Mutating a minibinder against an Aspergillus EamA domain-containing protein

Target, an EamA domain-containing protein from Aspergillus, possibly a single domain of it: MPQITQYLFTLQSLPLLGSGVYTLLFPASAAQSPYFPLRGVSAGTIQAMSLSSLTLGTFYAIAAYQNNIPLMVATVPTRLLAAVVFYRTGEAAWRKVAPFEAVMGVVTALGVWFGR

Starting binder, 71 residues: QFPSFSPSQWRRVAKALVLLLLQRIYPFIIARKARKAAAGDDEDAEEELEELLEIQARMNFETLSLVFDSQ

The site is a largely nonpolar helical surface around target F59, A74 and T78, with polar groups at S52, T55 and E101 and loops around R39 and E91. Two binder helices lie against it. All structures and binding effects here come from computation, not measurement. Each trial mutates the reference, the best design so far. Residues are the binder's unless labelled as the target's.

Trial 1 is F5W/A34D/N60S. F5 has no steady contact, A34 touches target V41 and T45, and N60 touches target T55. Tighter binding is computed, and the variant becomes the reference. W5 reaches target P70 and V73, D34 hydrogen-bonds to target S42 and T45, and S60 to target T55. Short polar groups plausibly suit these hydroxyls, though any of the three mutations could carry the gain.

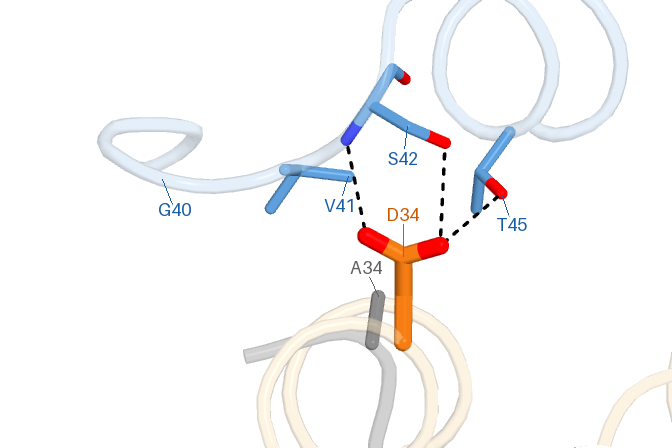
A34D beside target V41, S42 and T45, with the old side chain gray, the new one orange and target residues blue. Throughout, dashed lines are the polar contacts of just the one model drawn; the description keeps to bonds found in a majority of the models.

Trial 2 is L17F/Q23N/R35M. L17 rests on target P77 and T78, Q23 hydrogen-bonds to target S52, and R35 bonds to the target backbone at P37 and R39 and forms a salt bridge with target E91. The predicted effect is about nil, so the reference stays. F17 adds target L81, N23 loses the hydrogen bond, and M35 touches only target G40. Those polar links seem dispensable, unless the added packing offsets their loss.

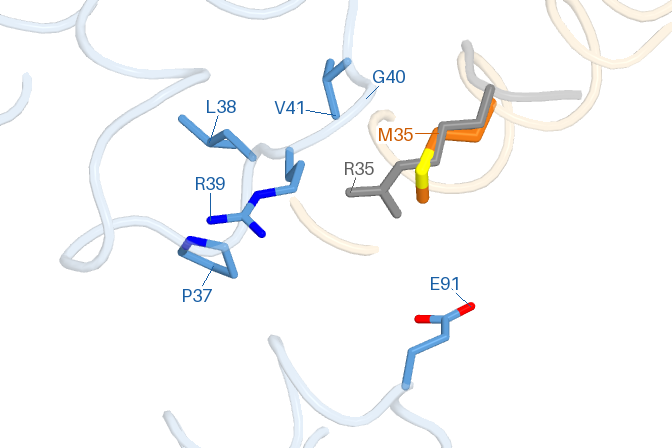
R35M with target P37, R39, G40 and E91.

Trial 3 is R12Y/L20D/P27A. R12 touches target L71, P27 touches target S52, and L20 sits among target F59, A74, T75 and T78. The mutations presumably make the binder far inferior to the reference. No reliable complex emerges. Burying a charge at 20, with no partner to replace water, is a likely cause, though not an isolated one.

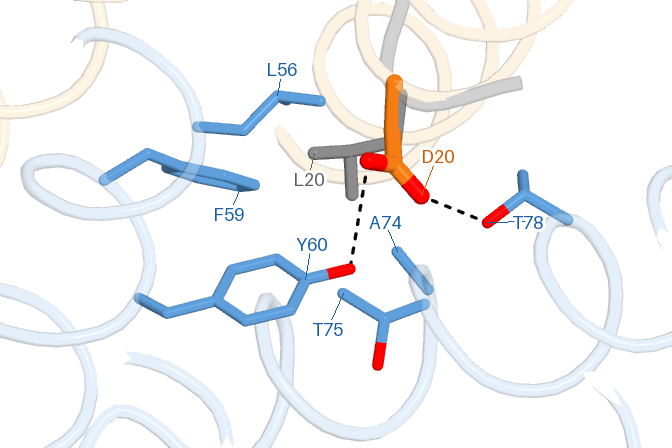
L20D among target F59, A74, T75 and T78.

Trial 4 is L20M/Q56N/A57Y. L20 fills that pocket, Q56 hydrogen-bonds to target S52, and A57 grazes target L51. The variant's predicted hold is weaker, and it is dropped. M20 trades target A74 for L56 and Y60, N56 adds a bond to the target A48 backbone, and Y57 meets target L51. These contacts do not explain the decline, though the longer methionine may fit less neatly.

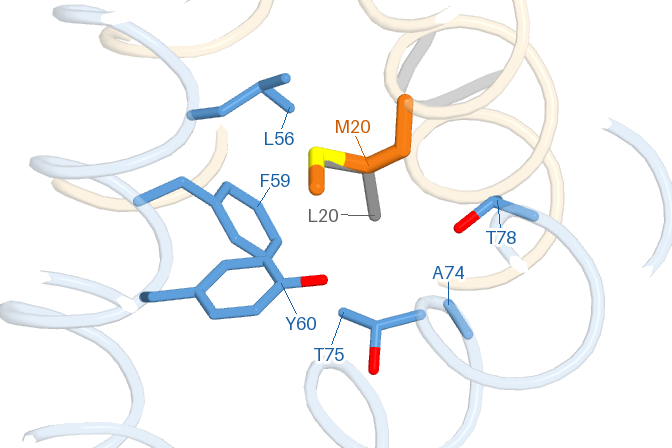
L20M with target L56, F59, Y60 and A74.

Trial 5 is L17I/L53Y/S60L. L17 lies against target P77 and T78, L53 against target A48, and S60 bonds to target T55. Computed binding is essentially unaltered, and the reference stands. I17 adds target A74 and Y53 hydrogen-bonds to target T45, while L60 only brushes target L51 and T55. Gains and losses may cancel.

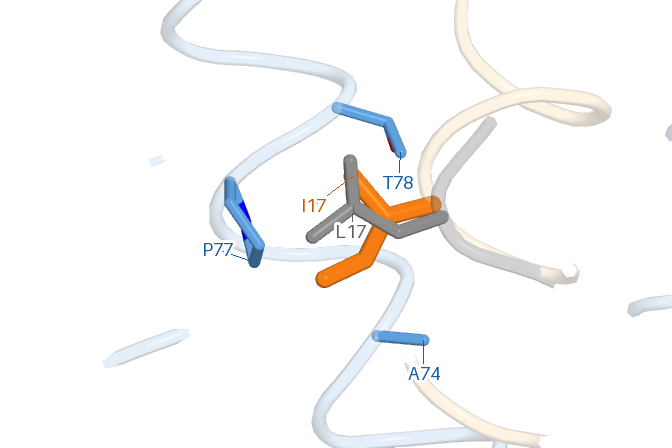
L17I beside target A74, P77 and T78.

Trial 6 is R24M/P27I/D34N. R24 hydrogen-bonds to target Y60 and pairs with target E101, despite the like charge of target R79 nearby. P27 touches target S52, and D34 bonds to target S42 and T45. The prediction is strongly unfavorable, and the variant is discarded. Its placement is uncertain. Methionine cannot supply arginine's polar links, which may matter, but replacing a proline could also reshape the first helix.

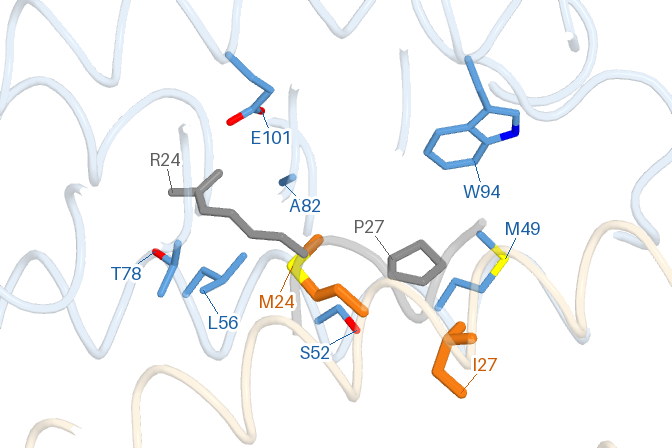
R24M and P27I laid onto the reference's pose, with target M49, S52, W94 and E101.

Trial 7 is R12A/L20A/I25F/A31L. R12 touches target L71, L20 occupies its pocket, I25 meets target A82, V85 and F86, and A31 meets target M49. The resulting binder is expected to fall far below the reference. No dependable pose is found. Alanine probably leaves the pocket empty, while the larger residues at 25 and 31 may crowd the surface.

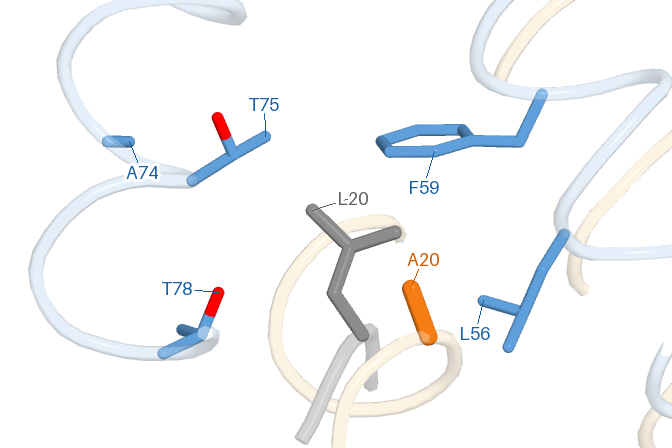
L20A among target F59, A74, T75 and T78.

Trial 8 is Q1N/V13A/L20N. Q1 grazes target R116, V13 touches target P70, and L20 lies between target F59 and T78. The modelled hold is about unchanged, so nothing is kept. N1 is free and A13 makes only light contacts, while N20 meets target L56, F59, T75 and T78. Asparagine is uncharged and branches like leucine, suggesting that this threonine-lined pocket accepts some polarity if the shape fits.

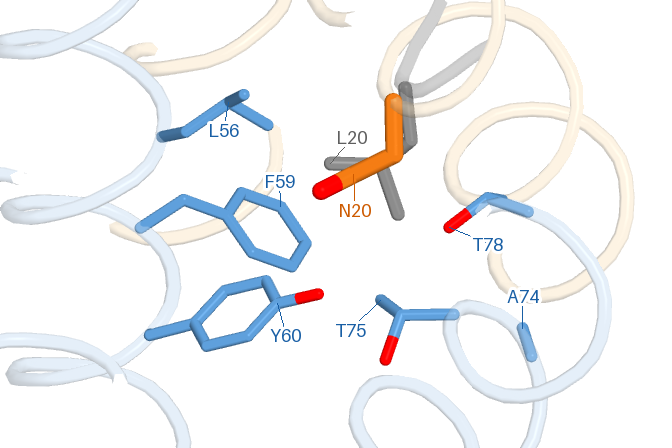
N20, from L20N, with target L56, F59, T75 and T78.

Trial 9 is Q1L/R35L/L49E/Q71L. Q1 and L49 skim target R116 and T45 respectively, R35 links the target R39 loop to E91, and Q71 has no steady partner. Weaker binding is computed, and the reference remains. L1 and E49 make no lasting contact, L71 reaches target I62 and Q66, and L35 touches target G40 and V41 without polar bonds. Methionine lost those bonds without evident cost, so their loss alone is an incomplete explanation.

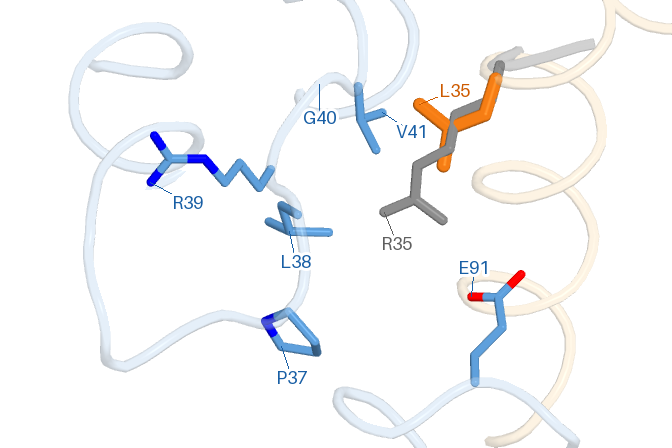
R35L with target R39, G40, V41 and E91.

Trial 10 is L17V/F28M/I55E/F68L. L17 touches target P77 and T78, F28 spans target F86, T89, E91 and W94, I55 is free, and F68 meets target I62. The predicted effect is favorable, and this is the new reference. V17 lies against target A74 and P77, M28 keeps target F86 and W94, L68 keeps target I62, and E55 stays free. P27 now reaches target W94, and R32 bonds to the target T89 backbone. Slimmer side chains may let the helices settle better.

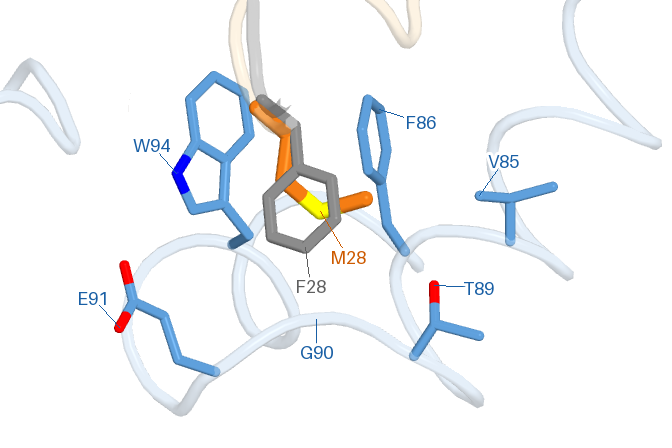
F28M with target F86, T89, E91 and W94.

Trial 11 is F2P/L64I. F2 makes no steady contact, and L64 rests on target T55 and T58. The pair presumably makes the binder superior to the reference and is carried forward. P2 is also free, and I64 keeps the same partners. S70 gains a hydrogen bond to target Q66, but the contacts otherwise say little about the gain.

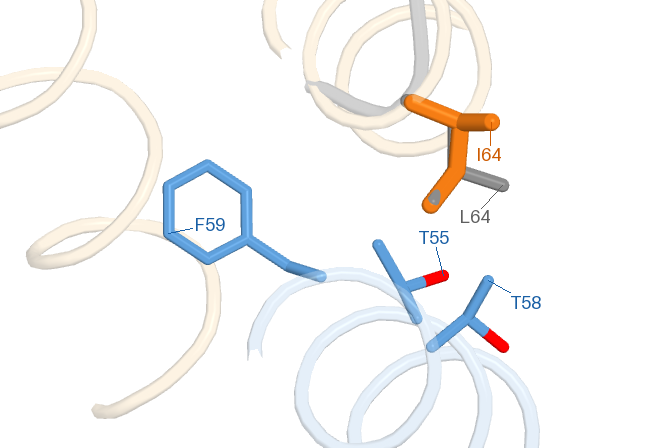
L64I beside target T55, T58 and F59.

Trial 12 is L53A/Q56F/I64P. L53 touches target A48, Q56 bonds to target S52, and I64 meets target T55 and T58. The predicted hold is much weaker, and the variant is set aside. A53 loses contact, F56 meets target L51 and S52 without the hydrogen bond, and P64 keeps its neighbors. Proline lacks a backbone NH and may distort the second helix.

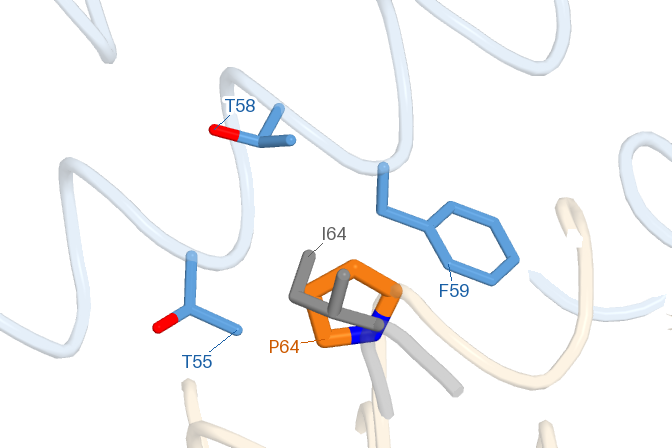
I64P beside target T55, T58 and F59.

Trial 13 is R35V/L49F/Q71H. R35 bonds to the target R39 backbone and E91, L49 grazes target T45, and Q71 now touches target Q66. Computed binding is far weaker, leaving the reference in place. V35 hardly reaches the target loop, F49 leans on target T45, and H71 stays by target Q66, though S70 loses its bond there. Valine may be too short to serve at 35.

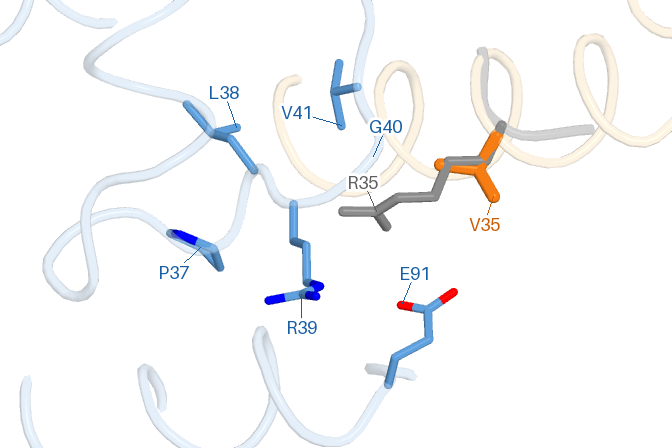
R35V with target R39, G40, V41 and E91.

Trial 14 is L20F/R35Y/L53N. L20 sits in its pocket, R35 bridges the two target loops, and L53 touches target A48. The modelled effect is very unfavorable, and none is kept. F20 and N53 retain their partners, while Y35 meets target G40 and V41 without polar bonds. R12 loses target L71 and V17 loses target P77, hinting that the ring at 20 pushes the helix outward.

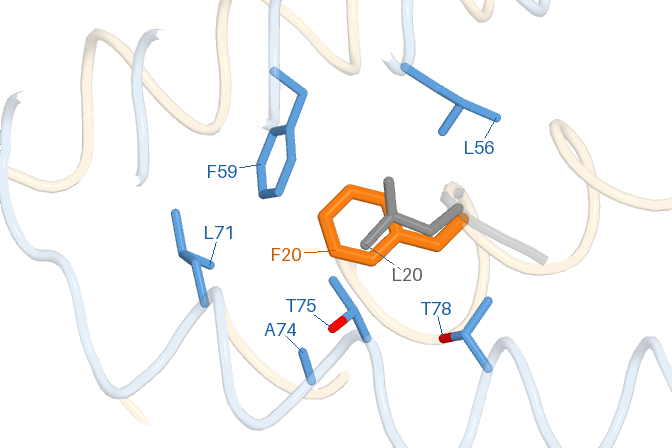
L20F among target F59, A74, T75 and T78.

Trial 15 is R35Y/S60T/S70Y. R35 links target R39 and E91, S60 bonds to target T55, and S70 to target Q66 and N68. The variant is predicted to be inferior to the reference, which stays. Y35 keeps the backbone bond but not the salt bridge, T60 preserves serine's contacts, and Y70 loses both hydrogen bonds. The rings at 35 and 70 are the likelier culprits.

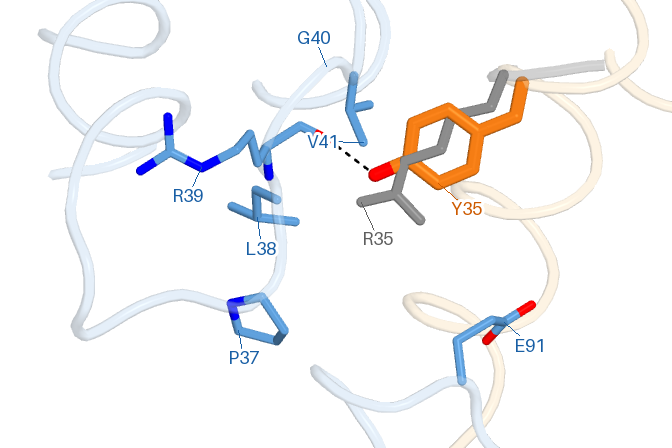
R35Y with target R39, G40, V41 and E91.

Trial 16 is P3F/Q23L/D34S. P3 is free, Q23 bonds to target S52, and D34 to target S42 and T45. The computed hold is much the same, so the reference is unchanged. F3 is free too, L23 lies along target S52, T55 and L56 with a backbone bond to S52, and S34 merely touches target T45. The bonds of D34 seem expendable, or are offset as Q56 gains target A48 and L51.

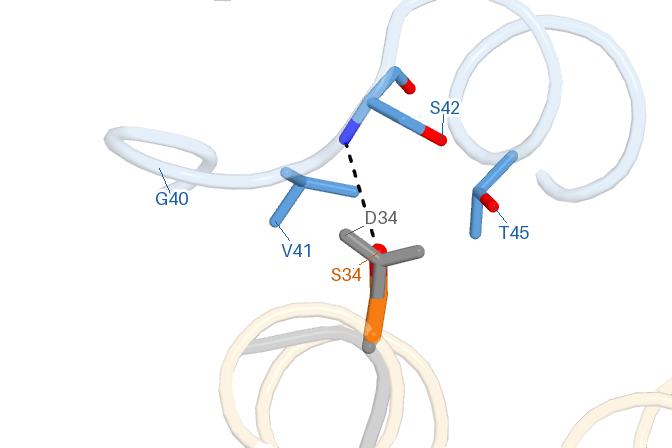
D34S beside target V41, S42 and T45.

Trial 17 is L20F/R32Q/T63S/Q71I. L20 and T63 both touch target F59, T63 also meets target T55, R32 bonds to the target T89 backbone, and Q71 touches target Q66. Much weaker binding is computed, and the variant is dropped. F20 keeps its neighbors, Q32 shifts to target E91 and W94, S63 loses target F59, and I71 only skims target Q66. Crowding at 20 again seems plausible, perhaps compounded by the missing methyl at 63.

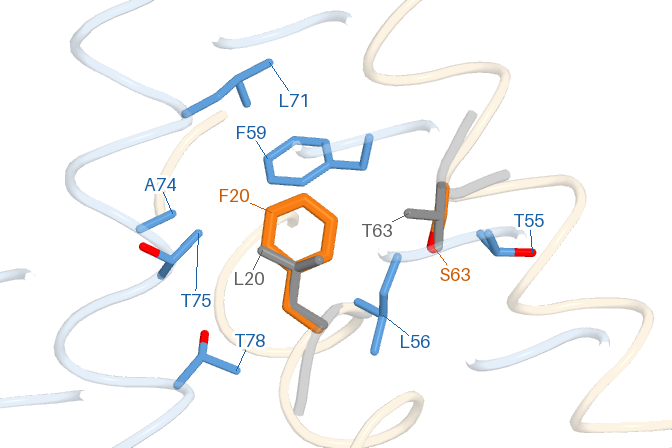
L20F and T63S with target T55, F59, A74 and T78.

Trial 18 is P3F/L22A/Q56N. P3 and L22 have no steady contacts, and Q56 bonds to target S52. The prediction is favorable, and the variant becomes the reference. F3 and A22 remain free, and N56 keeps the bond, while Q23 loses its own to target S52. The contacts do not explain the gain. P3F appeared in a neutral variant and Q56N in a poorer one, so accompanying mutations seem to matter.

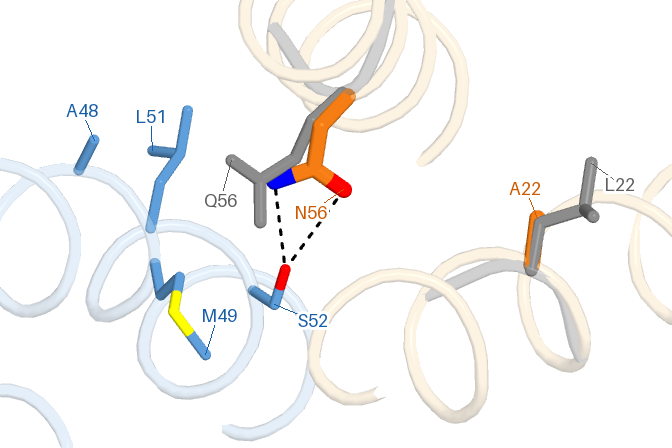
Q56N and L22A, shown with target A48, M49, L51 and S52.

This variant is the best overall, with a confidently modelled interface and far better predicted binding than the start. It carries the mutations of trials 1, 10, 11 and 18.

Final binder: QPFSWSPSQWRRVAKAVVLLLAQRIYPMIIARKDRKAAAGDDEDAEEELEELLEENARMSFETISLVLDSQ

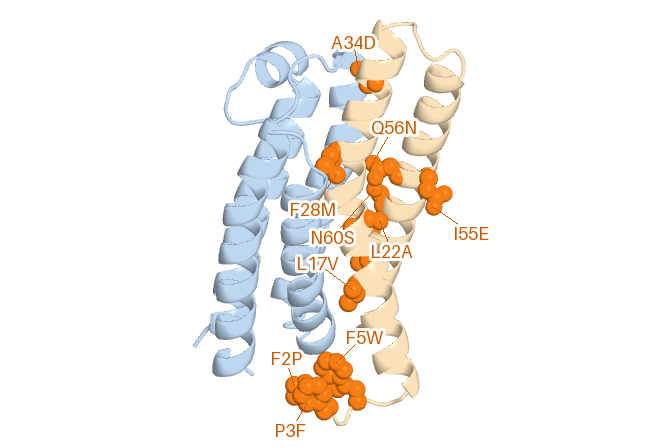
The final complex, with the target pale blue, the binder pale orange and side chains that differ from the start as orange spheres.

The predictions favor a binder that covers this site with mostly moderate-sized side chains, although no mutation was tested alone. Position 20, between target F59 and T78, suits leucine and tolerates the similarly shaped asparagine. Around it, V17, L21 and I25 follow the target from A74 to V85, M28 meets target F86 and W94, and W5 covers target P70. On the second helix, T63, I64, V67 and L68 cover the target from T55 to A63.

The favored polar contacts are R24 with target Y60 and E101, R35 with the target R39 backbone and E91, and short hydrogen-bonding residues at 34, 56 and 60 facing target S42, S52 and T55. Positions 17, 23, 34 and 60 appear forgiving, and 35 also accepts the long, flexible methionine. The poorer predictions argue against charge, rings or a marked change of length at 20, branched or aromatic residues at 35, proline at 64, and replacing R24 or P27.